Nanobody substitutions against a Lactobacillaceae UPF0223 family protein

The target is a UPF0223 family protein from Lactobacillaceae.

Target sequence: MKPNYQYPLFEEWNRDELVKVFKLYQLVEDAYELNSGTNCQSLLAAYNDFKKIIPAKGEQRTLEREFEHNSGYNIFKCVKAAQNSNRKMFKMNK

Starting nanobody, numbered sequentially along the chain: EVQLVESGGGLVRAGGSLRLSCAASLRPSFFLAATMGWFRQDPGKEREFVAAIFVFLDSTSYPDSVKGRFTISKDNARNAVYLQMNNLKPEDTAVYYCAVDLDGSGSPDDYDYWGQGTQVTVSS

A model of the two together, with the target as the first chain:
Amino acid sequence: MKPNYQYPLFEEWNRDELVKVFKLYQLVEDAYELNSGTNCQSLLAAYNDFKKIIPAKGEQRTLEREFEHNSGYNIFKCVKAAQNSNRKMFKMNK
Amino acid sequence: EVQLVESGGGLVRAGGSLRLSCAASLRPSFFLAATMGWFRQDPGKEREFVAAIFVFLDSTSYPDSVKGRFTISKDNARNAVYLQMNNLKPEDTAVYYCAVDLDGSGSPDDYDYWGQGTQVTVSS
């Protein structure tokens, strides 16, 4: 499904921060949308970068909730699935 | 596979204008985080950087040779970028290429995918 939804952002982010946060969005979208799923290690690395950019857990959760509201995709569940997986690739349920 | 399709080239007299278009086969999360660029190459010369835009922030870059005459812009709904070329000169004659840097680094040498090019000819 081609998404037509807004991506959560904070306007103070510079170019490098935006690219890293969008990488997380791309990998989460892959987990839900692609038959091949998403790469576990790539997703975990992107989530680590996301946490460094947004160190406050309350703000992380606010952004994750907004992303889920807009897209239907749950970043936190994706990260938990990747953390618990022994596989290179994994898929999320719709 | 990313595909870039340029259009809008043609023949124009010196002092005229052209608008080039580049449509990208990217989903929004890739397009928004990308740097899109225009390059040109004259016969017998090295490829020259012309313009770049980091799509999400509308951050643009131009060399002195085109600054003030050329403007890069984007259309997020169409996953497209444009190059408005004003006050064209014979030295602007070249094949113009659209390119995309999916990492968004902004480095001119790090573009991942290239279009086939569109000819721009400026006659005196």

All structures and outcomes here come from computational prediction, and none has been measured in an assay.

The first mutant combines R27K and F30R in CDR1 with G106M in CDR3, and gives a large predicted loss against the starting design, which remains the template. In the template, binder Arg27 forms salt bridges with target Glu29 and Asp30 and hydrogen-bonds to the backbone of target Gln26. Binder Phe30 rests against Gln26, and Gly106 only grazes target Arg15. The mutant cannot be placed reliably on the target, so its contacts cannot show which substitution is responsible.

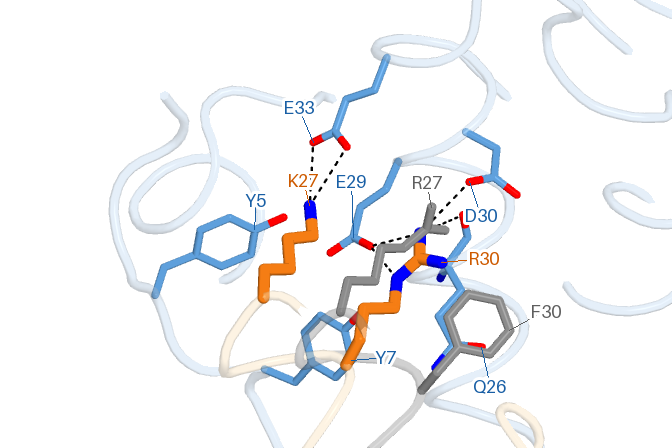
R27K and F30R near target Tyr7, Gln26, Glu29 and Asp30, with old side chains in gray, new ones in orange and target residues in blue. Here and below, any dashes link polar atoms that lie close in one sampled model; some don't hold up in repeat predictions, and the text doesn't count them.

T35N, in CDR1, is predicted to weaken binding. The template's Thr35 hydrogen-bonds to target Arg15, whereas asparagine hardly reaches that residue. Asparagine is also polar, but it lacks threonine's branched shape and holds its polar atoms farther from the backbone, which may suit this position less well.

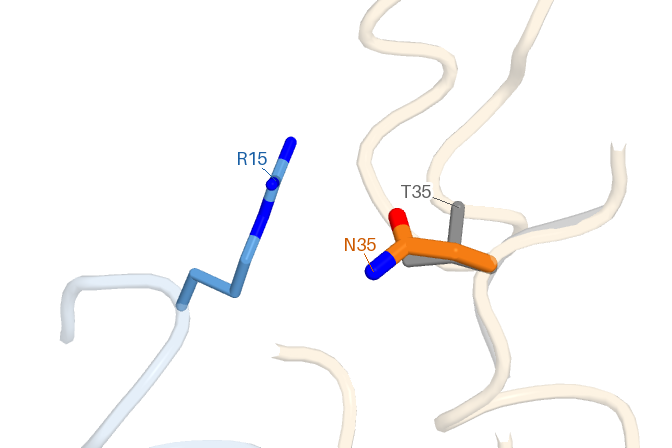
T35N beside target Arg15.

R27K alone is predicted to be strongly deleterious. The mutant has no dependable binding pose, so this substitution could by itself account for the first result. Lysine keeps the positive charge, but its single amino group probably cannot replace arginine's broad guanidinium in engaging target Glu29, Asp30 and the Gln26 backbone together.

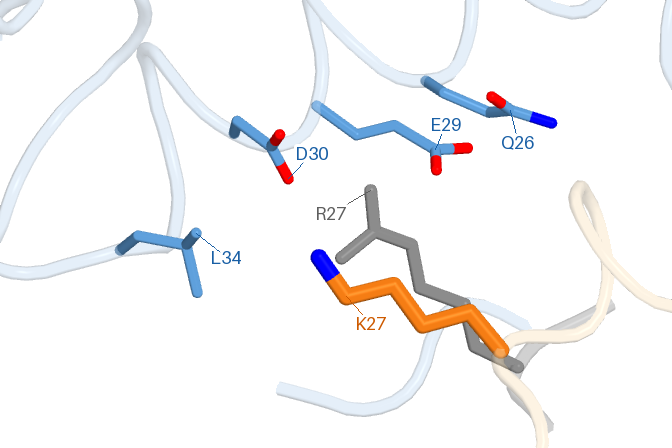
R27K laid onto the template's pose, with target Gln26, Glu29, Asp30 and Leu34.

A33S in CDR1, together with D103E and G106M in CDR3, brings a predicted gain, and this mutant becomes the template. Binder Ser33 keeps alanine's contact with target Phe22 and adds a hydrogen bond to target Gln26. Met106 lies against target Arg15, which glycine only skimmed, while Glu103 stays as marginal to target Val19 as aspartate was. The bond from binder Thr35 to Arg15 disappears. The new hydroxyl and the added methionine surface are both plausible contributors, but neither is tested alone.

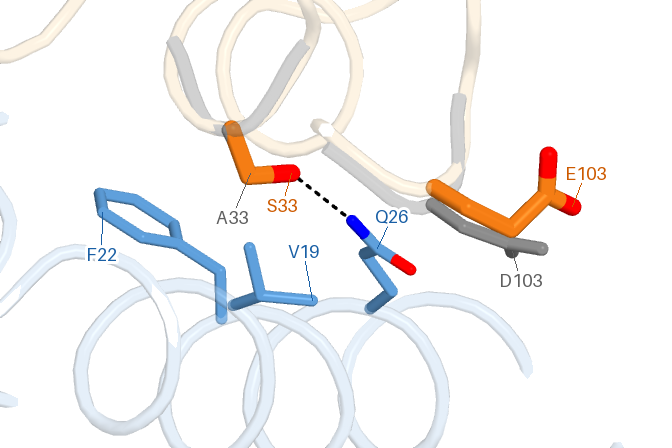
A33S and D103E with target Val19, Phe22 and Gln26.

With F30R in CDR1, the outcome is a predicted loss. Arginine lies against target Gln26 as phenylalanine did, but it also brings a positive charge close to target Lys23. Repulsion between them may outweigh the extra salt bridge that binder Arg27 makes with target Glu33 in this mutant. The nearby acidic residues do not make a cation welcome everywhere in this loop.

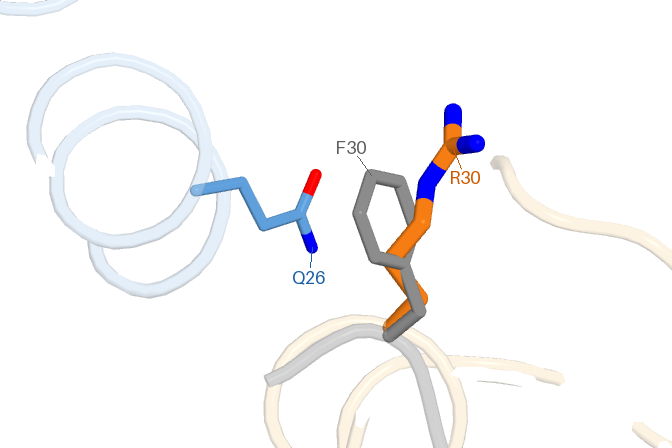
F30R next to target Gln26.

Combining S29R and S33G in CDR1 with F54I in CDR2 is predicted to weaken binding sharply. The template's Ser29 sits against target Tyr7, makes backbone hydrogen bonds to Tyr7 and Gln26, and also bonds to target Glu29. Binder Ser33 contacts target Phe22 and Gln26, while Phe54 covers target Arg15, Leu18 and Val19. No convincing complex emerges for the mutant. Crowding at position 29 and lost side-chain surface at 33 and 54 are all possible causes.

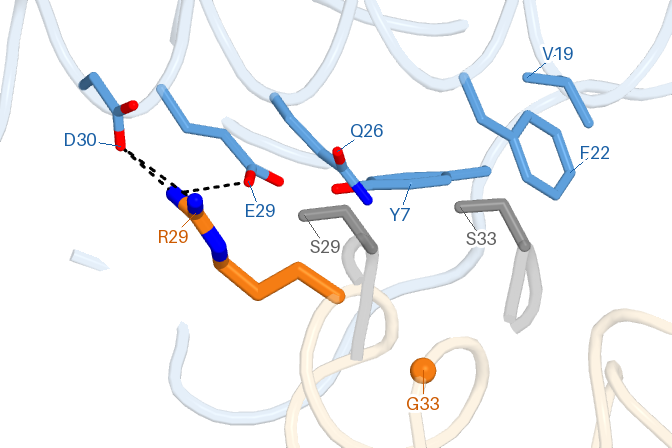
S29R and S33G among target Tyr7, Val19, Phe22, Gln26, Glu29 and Asp30.

The mutant carrying F30Y, S105R and M106G shows a large predicted loss. Binder Tyr30 retains the contact with target Gln26 and adds a hydrogen bond to target Asp30. In CDR3, Arg105 only brushes target Arg15, as serine did, and restoring Gly106 gives up methionine's contact with that residue. Losing this contact or adding a positive charge near Arg15 could be costly, although the effects cannot be separated.

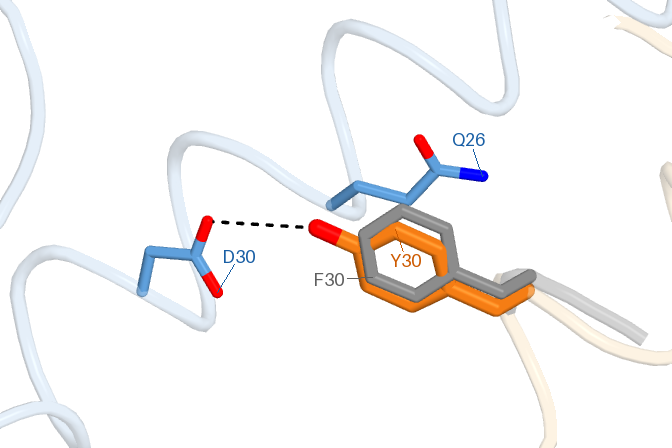
F30Y with target Gln26 and Asp30.

R27K, now on the template containing Ser33, Glu103 and Met106, is predicted to be deleterious. This time the complex can be modelled, and lysine forms salt bridges with target Asp30 and Glu33. Arginine's salt bridge to target Glu29 and its hydrogen bond to the Gln26 backbone are missing. Both backgrounds therefore suggest that the geometry of arginine matters as well as its charge.

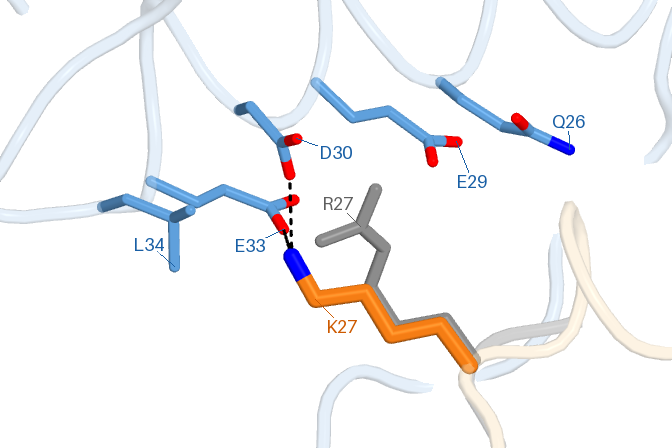
R27K with target Gln26, Glu29, Asp30, Glu33 and Leu34.

R27I and S29I in CDR1, with G104N in CDR3, produce a large predicted loss and leave the binding pose uncertain. The isoleucines have no polar groups to replace the side-chain bonds that binder Arg27 and Ser29 make with the target's acidic patch. The template's Gly104 hydrogen-bonds to target Arg15 through its backbone, and adding a side chain might alter that backbone's shape.

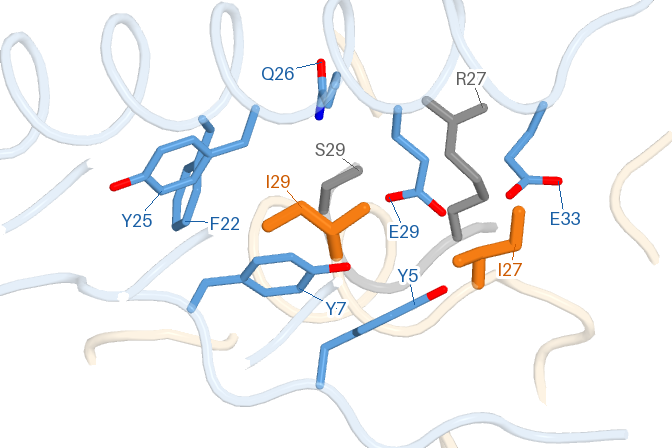
R27I and S29I near target Tyr7, Phe22, Tyr25, Gln26, Glu29 and Glu33.

On the current template, T35N is predicted to weaken binding substantially. Binder Thr35 has no persistent target contact here, and asparagine makes only a glancing one with target Arg15, so the contacts do not explain the result. A lost hydrogen bond cannot account for both T35N mutants. Threonine may instead help support the shape of the binding loops.

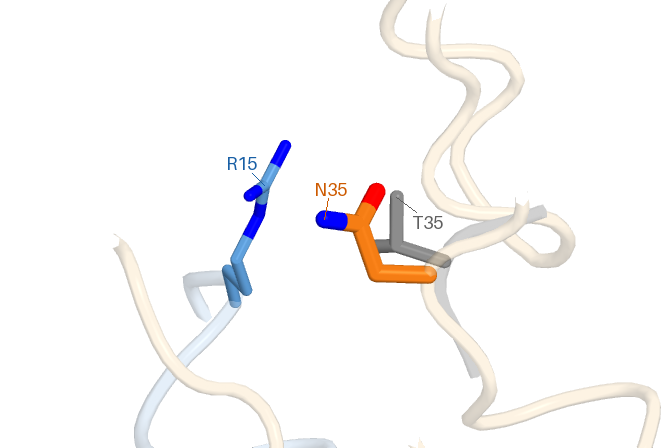
T35N and target Arg15.

A mutant with S29F in CDR1, F56L in CDR2 and E103V in CDR3 is predicted to be highly deleterious, and it has no reliable pose. The template's Phe56 occupies a hydrophobic patch of target Leu9, Leu18 and Phe22, while Glu103 scarcely meets target Val19. Leucine keeps position 56 hydrophobic, whereas S29F replaces a small hydrogen-bonding residue beside target Tyr7 and Glu29 with a bulky ring. That looks the most disruptive substitution, but it is not isolated.

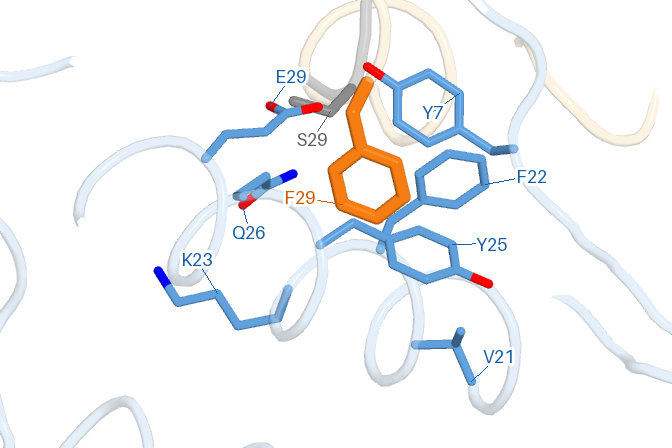
S29F laid onto the template's pose, near target Tyr7, Phe22, Tyr25, Gln26 and Glu29.

For S29A with the CDR2 substitutions F56W and L57T, the result is a large predicted loss, with no trustworthy placement on the target. Alanine lacks the hydroxyl that binder Ser29 offers target Glu29. Tryptophan may be too large for the patch that Phe56 fills, and threonine presents less hydrophobic surface than Leu57, which leans on target Arg15 and Leu18. Any of these could contribute.

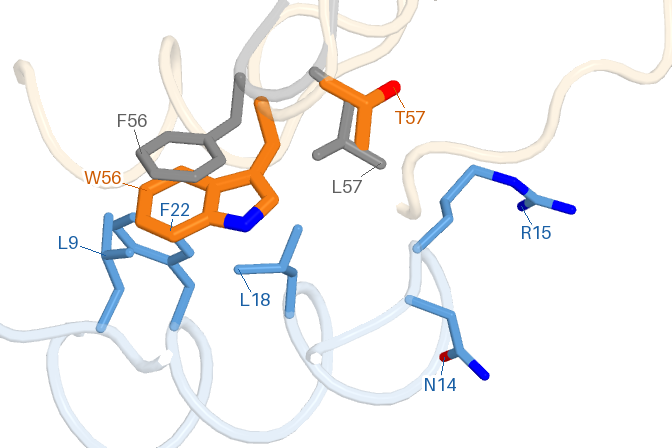
F56W and L57T laid onto the template's pose, with target Leu9, Asn14, Arg15, Leu18 and Phe22.

Together, S29Q, S33L and G104S are predicted to weaken binding greatly. Each enlarges a small binder residue that hydrogen-bonds to the target: Ser29 to Tyr7, Gln26 and Glu29, Ser33 to Gln26, and Gly104 to Arg15. These close approaches may leave little spare room, although the mutant's pose is too uncertain to locate any clash.

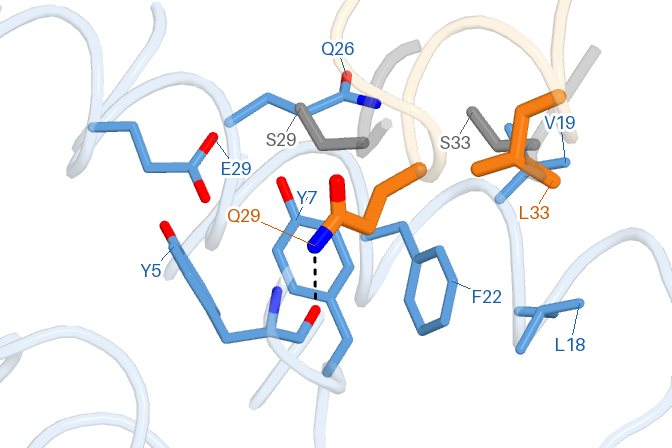
S29Q and S33L with target Tyr7, Leu18, Val19, Phe22, Gln26 and Glu29.

L32T, in CDR1, gives a large predicted loss on its own. The template's Leu32 nestles against the aromatic rings of target Tyr7 and Phe22, and with threonine there the nanobody no longer settles into a credible pose. A shorter, partly polar side chain probably covers those rings poorly, which points to Leu32 as a hydrophobic anchor.

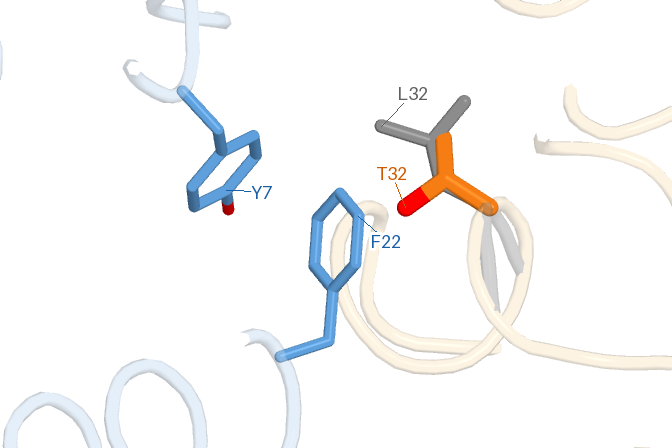
L32T laid onto the template's pose, beside target Tyr7 and Phe22.

F56I, in CDR2, is predicted to be beneficial and is carried into the template. Isoleucine contacts target Leu9, Leu18 and Phe22, just as phenylalanine did, so the contacts alone do not explain the gain. A compact, branched side chain may fit this hydrophobic patch more comfortably than a flat ring. The earlier leucine and tryptophan came with other substitutions, including changes at Ser29, so their own effects remain unknown.

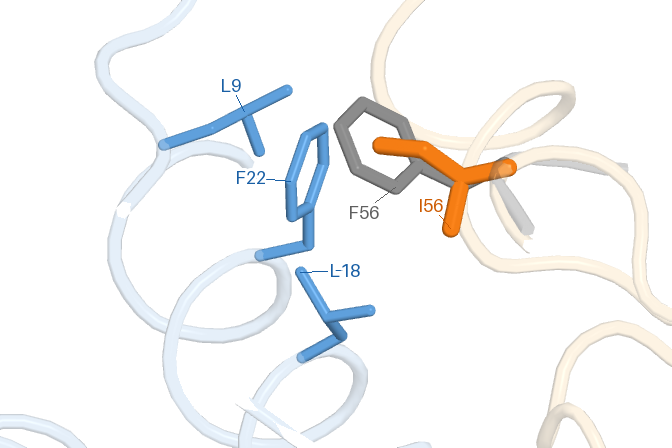
F56I with target Leu9, Leu18 and Phe22.

The combination of R27Q, F30Y and G104L is predicted to be strongly deleterious. Binder Gln27 keeps none of arginine's lasting contacts with target Gln26, Glu29 and Asp30, and Leu104 loses glycine's backbone bond to target Arg15. Binder Leu57 also loses contact with Arg15. Tyr30 still lies against Gln26 and bonds to Asp30, and binder Thr35 regains its bond to Arg15, but these additions apparently cannot compensate for the losses at both ends of the site.

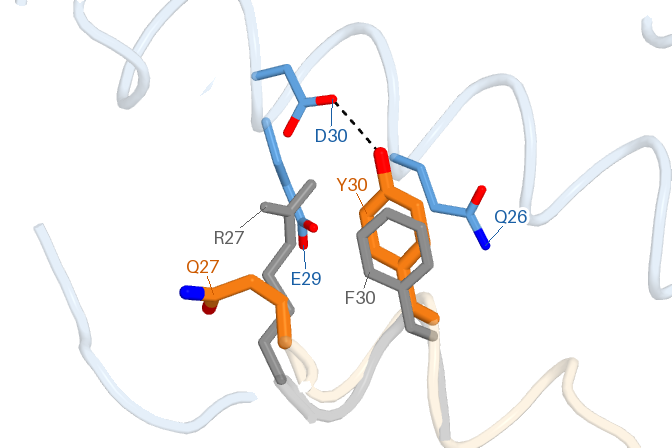
R27Q and F30Y with target Gln26, Glu29 and Asp30.

F54H, in CDR2, is predicted to weaken binding severely, and no well-defined complex results. The template's Phe54 spreads across target Arg15, Leu18 and Val19. Histidine retains a ring but is smaller and more polar, so it is probably a poor partner for this largely hydrophobic stretch of helix.

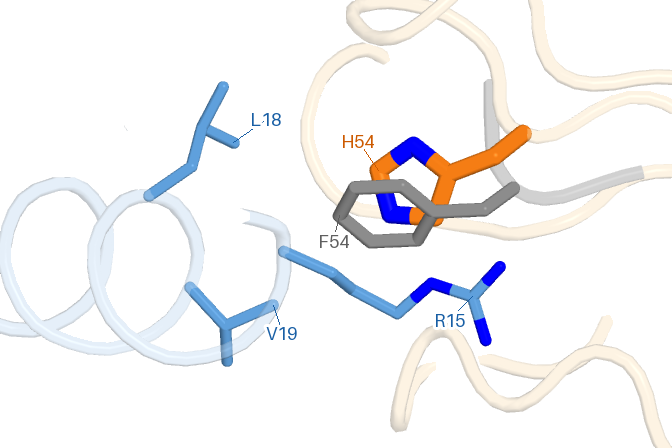
F54H with target Arg15, Leu18 and Val19.

The best design overall carries A33S, F56I, D103E and G106M. It shows a large predicted gain over the starting nanobody, and its interface is modelled with confidence.

Final sequence: EVQLVESGGGLVRAGGSLRLSCAASLRPSFFLSATMGWFRQDPGKEREFVAAIFVILDSTSYPDSVKGRFTISKDNARNAVYLQMNNLKPEDTAVYYCAVDLEGSMSPDDYDYWGQGTQVTVSS

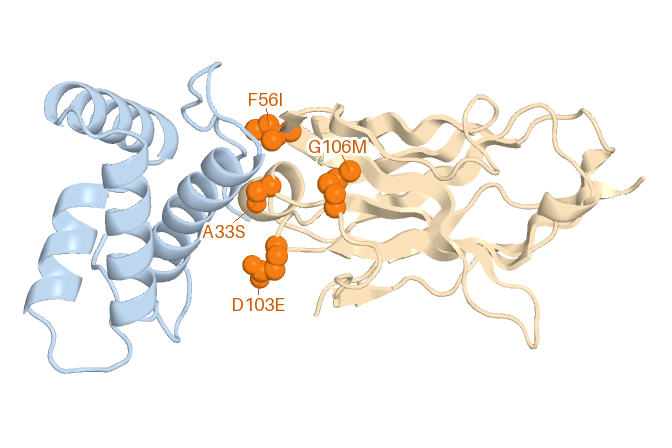
The final complex, with the target in pale blue, the binder in pale orange and side chains that differ from the start as orange spheres.

The predictions favor a binder that covers the target's helical face from Arg15 to Asp30, along with loop residues Tyr7 and Leu9. At the acidic end they favor arginine at binder position 27, linking target Glu29, Asp30 and the Gln26 backbone. The hydrophobic region is best served by binder Leu32 against target Tyr7 and Phe22, Phe54 over Arg15, Leu18 and Val19, and Ile56 against Leu9, Leu18 and Phe22. Binder Leu57 extends this cover, and Phe30 lies against target Gln26.

Small residues at binder positions 29, 33 and 104 supply close hydrogen bonds, so serine, serine and glycine are the supported choices, though all were changed only in combinations. Glu103 and Met106 are retained without proof of individual benefit, and neither is among the main contacts of the final model. The predictions argue against lysine at binder position 27, a positive charge at 30 near target Lys23, polar replacements for Leu32 or Phe54, and asparagine in place of Thr35.